The target was the Gnk2-homologous domain of cysteine-rich repeat secretory protein 55 from Arabidopsis thaliana.

Target sequence: DSIWQLCNTNSNISASSQVSKNIDSLLATLVSKTPSKGFKTTTSSSYNNKEKVYGLAQCRGDISNTDCSTCIQDAAKKIREVCQNQSDSRILYDFCFLRYSQENF

Starting minibinder: SLDKLIEEALEIAEAPAPPGASAAVLKEWSKELAKAKSKKEVYEIAERIAKEYGFDELIPVMKKLEKEKISAKRLLNIYSQILMQYANQHQ

The predicted pose of the binder on its target:
């Protein structure tokens, strides 16, 4: 379960927007790539570098790759359920943290 | 409230600050912090890490978080992510 979550209400988007699709692509990359080092930043954009989204995921340094993967998967699913209309969102789970934004951070 | 304190801590961690620690150091912090057995011990270890690496601006919010009605395990998890984000955001 999440410890904390924040959907930035100043970053509203349509769930069907290209930015929303880029967030889903970004989260898929974070799910697959974060466990190996426990920290990953990445971006996702449309053709010609438009509708760009920046993302970050991190896991506690003392957990297994499997536990990190499970945490990121669960967090990614939850953040899209609760913040589907925001492009700047953060979620904190017991073992991991996710954030994405249209602004580089 | 707990939610407001967590939000405050993460906003501090996202702010521009001096360079943080390496990935190897972050893994050692996590192991050291995970050894704590009480909320007081969790806070004391996190405070030492913050002072050692120049993350002193996190100390007031971490102290407030320690006073919240949450378990030592939950506090450890919150501190771990705040410290890791501060260090990773400022590399």
């Amino acid at each position: 379960d999440s410890i904390w979550q924040l959907c930035n209400t100043n970053s509203n988007i349509s769930a069907s927007s290209q930015v929303s699709k880029n967030i889903d692509s970004l989260l898929a990359t974070l799910v697959s790539k974060t466990p190996s080092k426990g920290f990953k930043t990445t971006t996702s954009s449309s053709y010609n570098n438009k509708e760009k989204v920046y993302g970050l995921a991190q896991c506690r340094g003392d957990i297994s790759n499997t536990d990190c993967s499970t945490c990121i998967q669960d967090a990614a699913k939850k953040i899209r359920e609760v913040c589907q209309n925001q492009s700047d969102s953060r979620i904190l789970y017991d073992f991991c943290f996710l954030r994405y934004s249209q602004e580089n951070f | 409230s707990l939610d407001k304190l967590i939000e405050e801590a993460l906003e501090i961690a996202e702010a521009p600050a001096p360079p943080g620690a390496s990935a190897a150091v972050l893994k050692e912090w996590s192991k050291e912090l995970a050894k704590a057995k009480s909320k007081k011990e969790v806070y004391e270890i996190a405070e030492r890490i913050a002072k050692e690496y120049g993350f002193d601006e996190l100390i007031p919010v971490m102290k407030k978080l320690e006073k919240e009605k949450i378990s030592a395990k939950r506090l450890l998890n919150i501190y771990s992510q705040i410290l890791m984000q501060y260090a990773n955001q400022h590399q």

No binding measurements enter this account; every structure and outcome is a prediction.

## Trial 1: L76E and Q81V

The starting design was the first reference, and L76E and Q81V changed its helix 5. L76 had grazed target R60, while Q81 had lain against L92 and C96 and hydrogen-bonded to Q58 and the F95 backbone. Predicted binding was far weaker, and the binder could not be placed reliably. Lost hydrogen bonds, valine's short reach or the added charge could have been responsible.

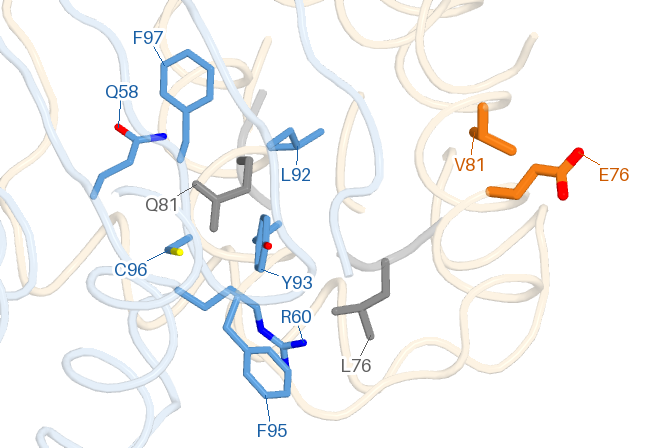
Q81V and L76E laid onto the reference pose near target Q58, R60 and C96, with old side chains gray, new ones orange and target residues blue. Dashes in these pictures mark polar contacts in a single prediction; the discussion ignores those that don't recur across predictions.

## Trial 2: E14M and Q85L

E14M replaced a helix 1 glutamate that formed salt bridges with target R90 and R99; Q85L replaced a helix 5 glutamine resting on target F97. The pair was predicted to boost binding and became the reference. M14 lay against target F97 and R99, while L85 reached L56, Q58 and F97. Nonpolar side chains probably suited this oily patch, though neither swap was tested alone.

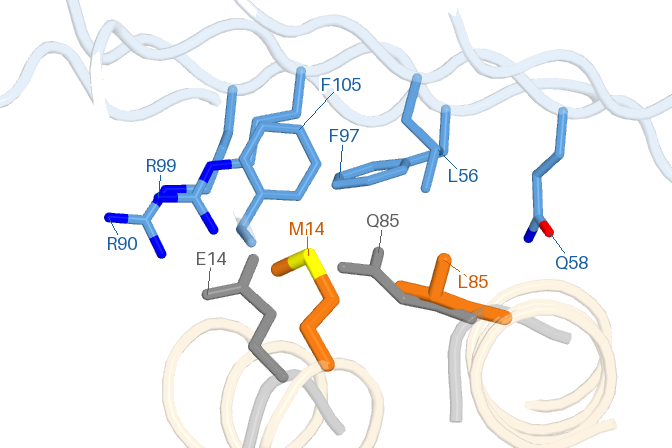
E14M and Q85L beside target L56, Q58, R90, F97 and R99.

## Trial 3: I6M and M84Y

I6M altered a helix 1 contact with target W4, and M84Y a helix 5 contact with R60 and G61. The variant was expected to be a weaker binder. Both new residues kept those partners, and Y84 hydrogen-bonded to the G61 backbone. However, binder D3 and E7 no longer nestled against W4, suggesting a disturbed fit around the tryptophan.

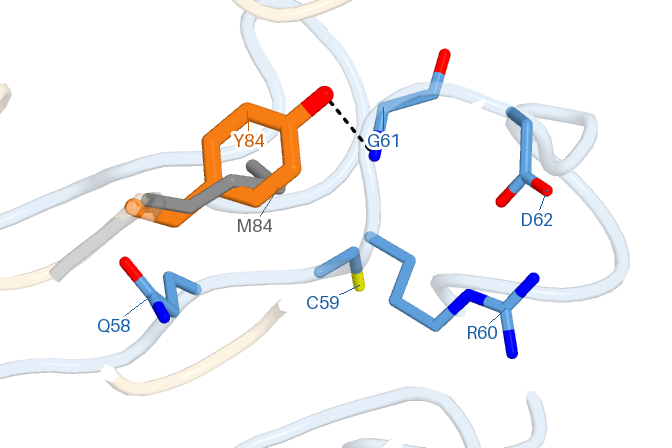
M84Y beside target R60 and G61.

## Trial 4: E11Q and Q81W

E11Q changed a helix 1 residue that only brushed target R90, and Q81W removed the glutamine bonded to target Q58 and F95. By the model, this design was less likely to bind. W81 spread from target Q58 to F97 and bonded to the Y93 and D94 backbones, but binder L10 lost F97 and M14 lost R99. The bulky ring may have shifted the binder.

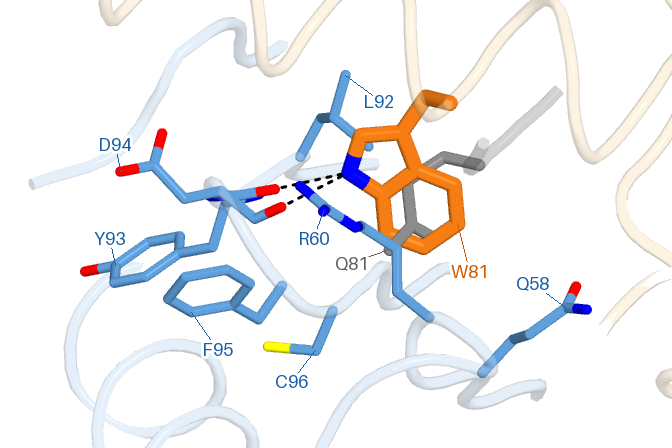
Q81W among target Q58, L92, Y93 and D94.

## Trial 5: I6V and Q81Y

I6V shortened a side chain touching target W4, while Q81Y replaced the glutamine beside target Q58, L92 and C96. Together they were predicted to diminish binding sharply. No trustworthy pose emerged, so contacts could not reveal whether either swap dominated.

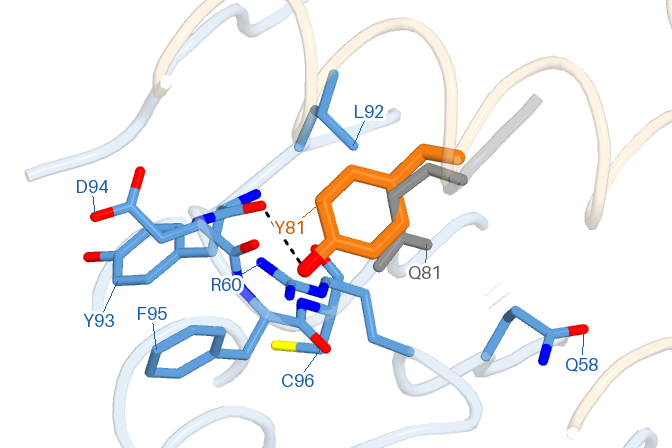
Q81Y near target Q58, L92 and C96.

## Trial 6: M84Y

M84Y, on its own, replaced the methionine lying against target R60 and G61. Predicted binding was essentially unchanged, and the reference stayed. Tyrosine kept both contacts and added a hydrogen bond to the G61 backbone, to no evident benefit. This pointed to I6M, alone or in combination, as the trouble in trial 3.

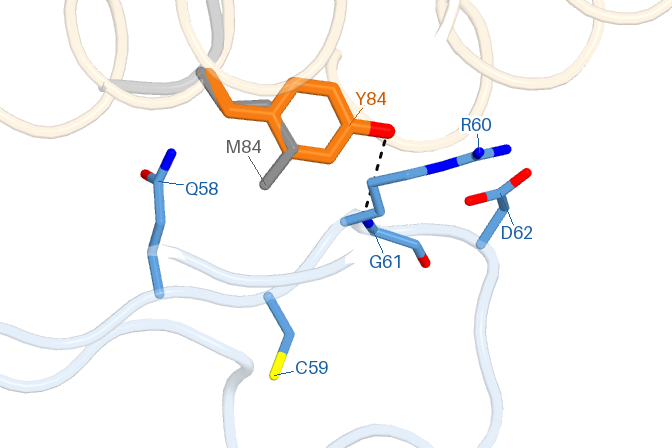
M84Y alongside target R60, G61 and D62.

## Trial 7: E7P and Q81E

E7P changed a helix 1 residue touching target W4 and L6, and Q81E put a charge where glutamine had bonded to target Q58 and F95. The result was expected to be a much weaker binder. P7 touched only W4, binder D3 lost its hold there, and E81 still bonded to Q58. Proline may have distorted the helix, and burying a carboxylate beside target L92 was probably costly too.

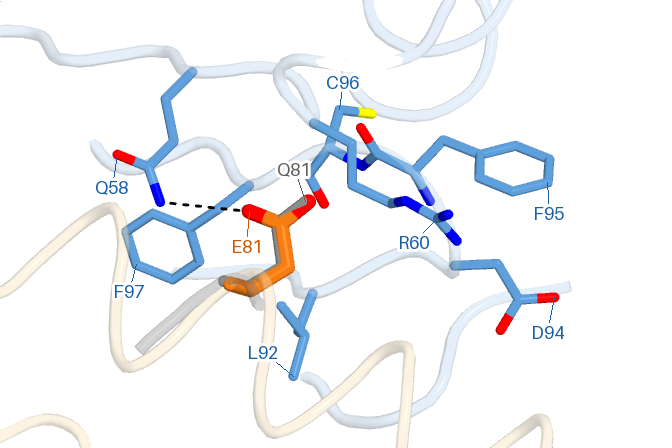
Q81E among target Q58, L92, F95 and C96.

## Trial 8: S30I and N88L

S30I and N88L made polar contacts nonpolar. In helix 2, S30 had hydrogen-bonded to the target's G61 backbone; in helix 5, N88 had bonded to target Q58 and touched F39. Predicted binding weakened. I30 still met G61 and D62, and L88 still met F39, but neither side chain could hydrogen-bond, a plausible cause of the decline.

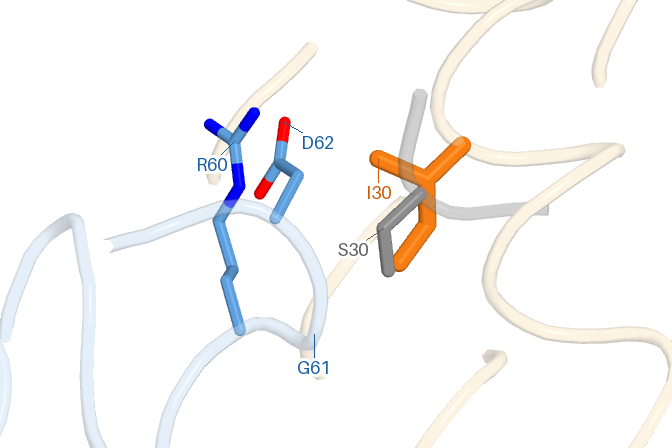
S30I next to target R60, G61 and D62.

## Trial 9: K31I and S80Y

K31I replaced a helix 2 lysine that skimmed target D62, and S80Y enlarged a helix 5 serine touching target R60. The model made this variant less likely to bind. I31 had no lasting contact, while Y80 kept R60 and bonded to the G61 backbone. Binder S30 and M84 lost their packing with G61, and N88 its bond to Q58, so the ring may have crowded its neighbours.

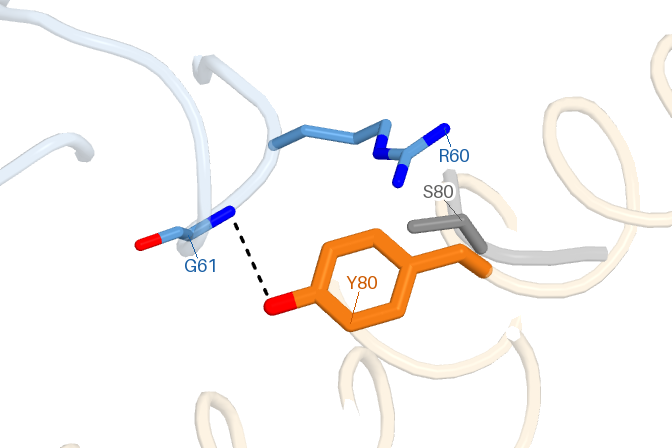
S80Y beside target R60 and G61.

## Trial 10: S80M and Q81F

S80M and Q81F changed adjacent helix 5 residues, one touching target R60, the other bonded to Q58 and F95. Predicted binding held about level, leaving the reference in place. M80 kept R60, and F81 made broad contact, including target L92, F95 and F97. Binder R74 lost its salt bridge to D94, and N77 its bond to R60, perhaps offsetting the extra packing.

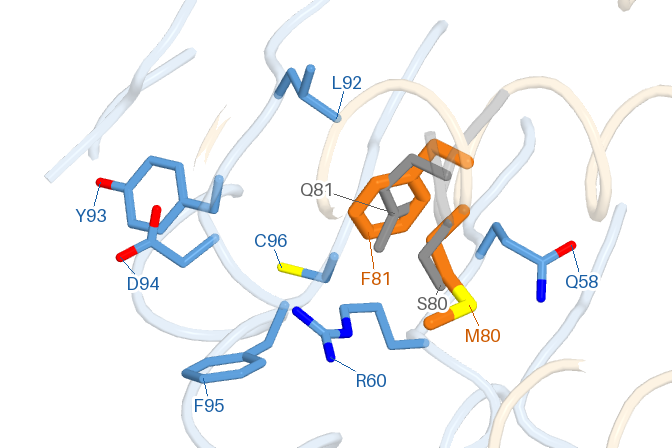
S80M and Q81F near target R60, L92, D94 and F95.

## Trial 11: I78E

I78E put an acid in place of the helix 5 isoleucine resting on target I3. The design was far less likely to bind, by the model, and had no dependable pose. The likely cause was trading a hydrophobic contact for a charge that prefers water.

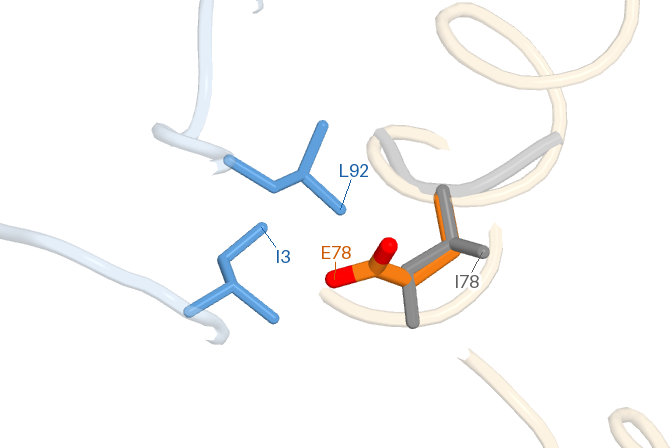
I78E laid onto the reference pose near target I3 and L92.

## Trial 12: L85H

L85H replaced the helix 5 leucine that covered target L56, Q58 and F97. This swap was predicted to diminish binding. Histidine kept L56 and F97 but lost Q58, and binder M14 slipped off F97. A flat, polar ring apparently suited this patch less well than leucine.

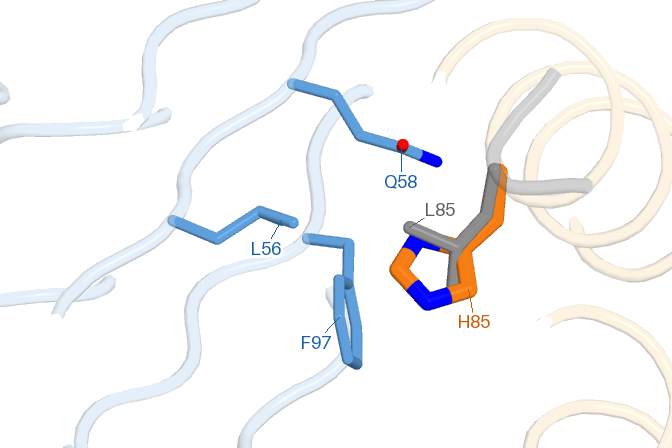
L85H against target L56, Q58 and F97.

## Trial 13: Q81L

Q81L exchanged the glutamine bonded to target Q58 and F95 for a nonpolar residue of similar size. Predicted binding was stronger, and the variant became the reference. L81 settled among target Q58, C59, R60, L92, F95 and C96. Filling this pocket without an aromatic ring's bulk seemed to outweigh the lost hydrogen bonds, so their loss alone was unlikely to explain trial 1.

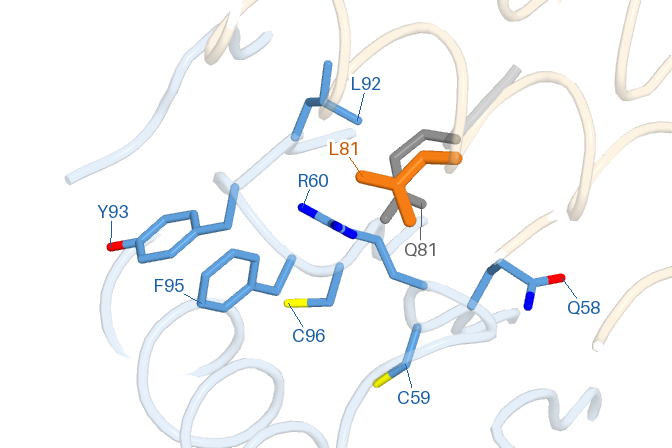
Q81L among target Q58, C59, R60, L92, F95 and C96.

## Trial 14: D3N

D3N neutralized a helix 1 residue that met target W4 through packing and a backbone hydrogen bond. The design was about as likely to bind, by the model, and the swap was not kept. N3 preserved both interactions, suggesting that the charge mattered little.

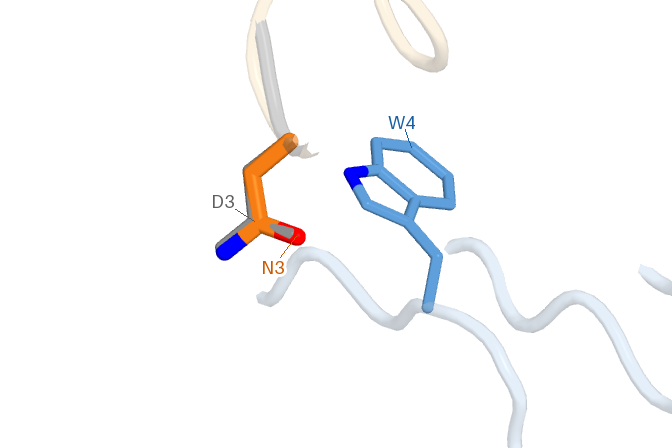
D3N beside target W4.

## Trial 15: A15Q

A15Q lengthened a binder loop residue that had no persistent contact with the target. Expected to be a stronger binder, this variant took over as the reference. Q15 made no stable contact either, although neighbouring M14 moved from target F97 and R99 to L56. The contacts did not clearly explain the gain.

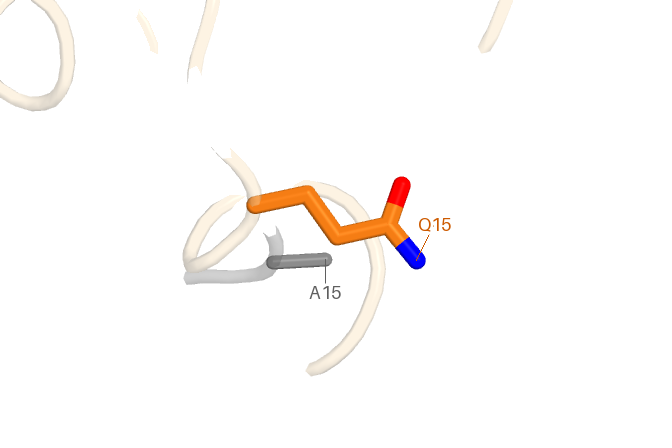
A15Q, with no target residue close enough to be drawn.

## Trial 16: M84S

M84S trimmed the helix 5 methionine, which by then touched target Q58 and G61. Predicted binding hardly moved, so the reference stood. S84 retained only Q58, while binder S30 gained a hydrogen bond to the G61 backbone. A large side chain seemed unnecessary here.

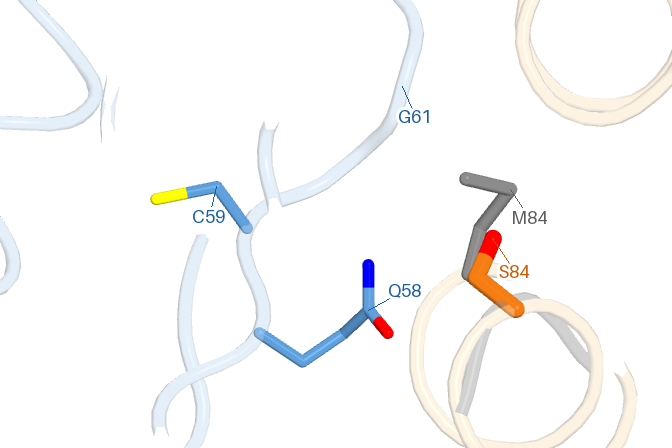
M84S near target Q58, C59 and G61.

## Trial 17: P19K and M84S

P19K replaced a binder loop proline with no regular target partner, and M84S again removed the methionine touching target Q58 and G61. The combination was predicted to boost binding and became the reference. K19 found no lasting partner and S84 touched Q58. Binder K27 reached target G61 and D62, S30 bonded to G61, and S80 left R60. Since M84S alone had been neutral, P19K or the pairing probably helped, perhaps by letting helix 2 settle differently.

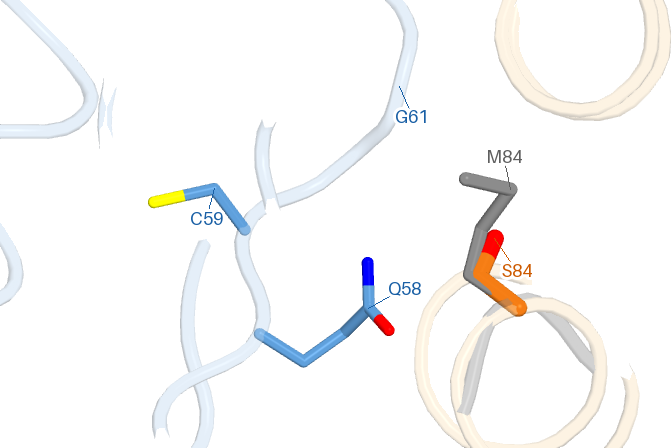
M84S with target Q58, C59 and G61.

## What the target wants

The best design carried E14M, A15Q, P19K, Q81L, M84S and Q85L. Its interface was modelled with confidence, and its predicted binding was far stronger than the starting design's.

Final sequence: SLDKLIEEALEIAMQPAPKGASAAVLKEWSKELAKAKSKKEVYEIAERIAKEYGFDELIPVMKKLEKEKISAKRLLNIYSLILSLYANQHQ

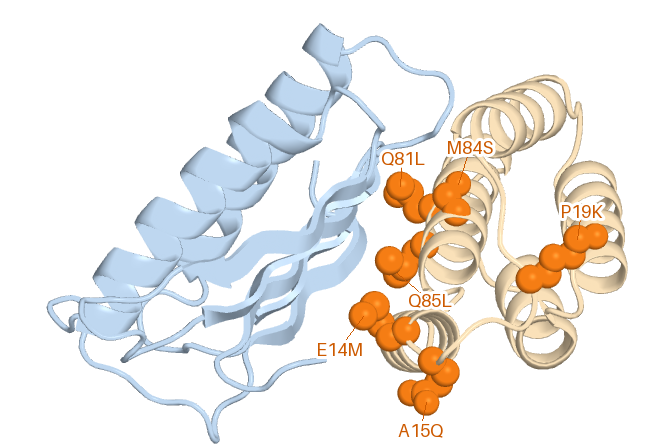
The whole final complex, with the target pale blue, the binder pale orange and side chains that differ from the start as orange spheres.

The predictions favored a hydrophobic core on binder helix 5: isoleucine at 78 against target I3, leucine at 81 in the pocket around L92 and C96, and leucine at 85 over L56 and F97. Single swaps supported each choice. Helix 1 extended this surface, with I6 and L10 on target W4 and M14 on L56 and F105.

Around that core, the favored design kept polar partners: binder S30 for the target's G61 backbone, R74 for D94, N77 for R60 and D94, and N88 for Q58. Binder position 84 tolerated small or large residues, and loop positions 15 and 19 appeared to matter without direct contact.

The predictions argued most directly against glutamate at binder position 78 and histidine at 85. Paired swaps gave less certain warnings against proline within helix 1, tyrosine at 80, nonpolar residues at 30 and 88, and valine, glutamate, tyrosine or tryptophan at 81.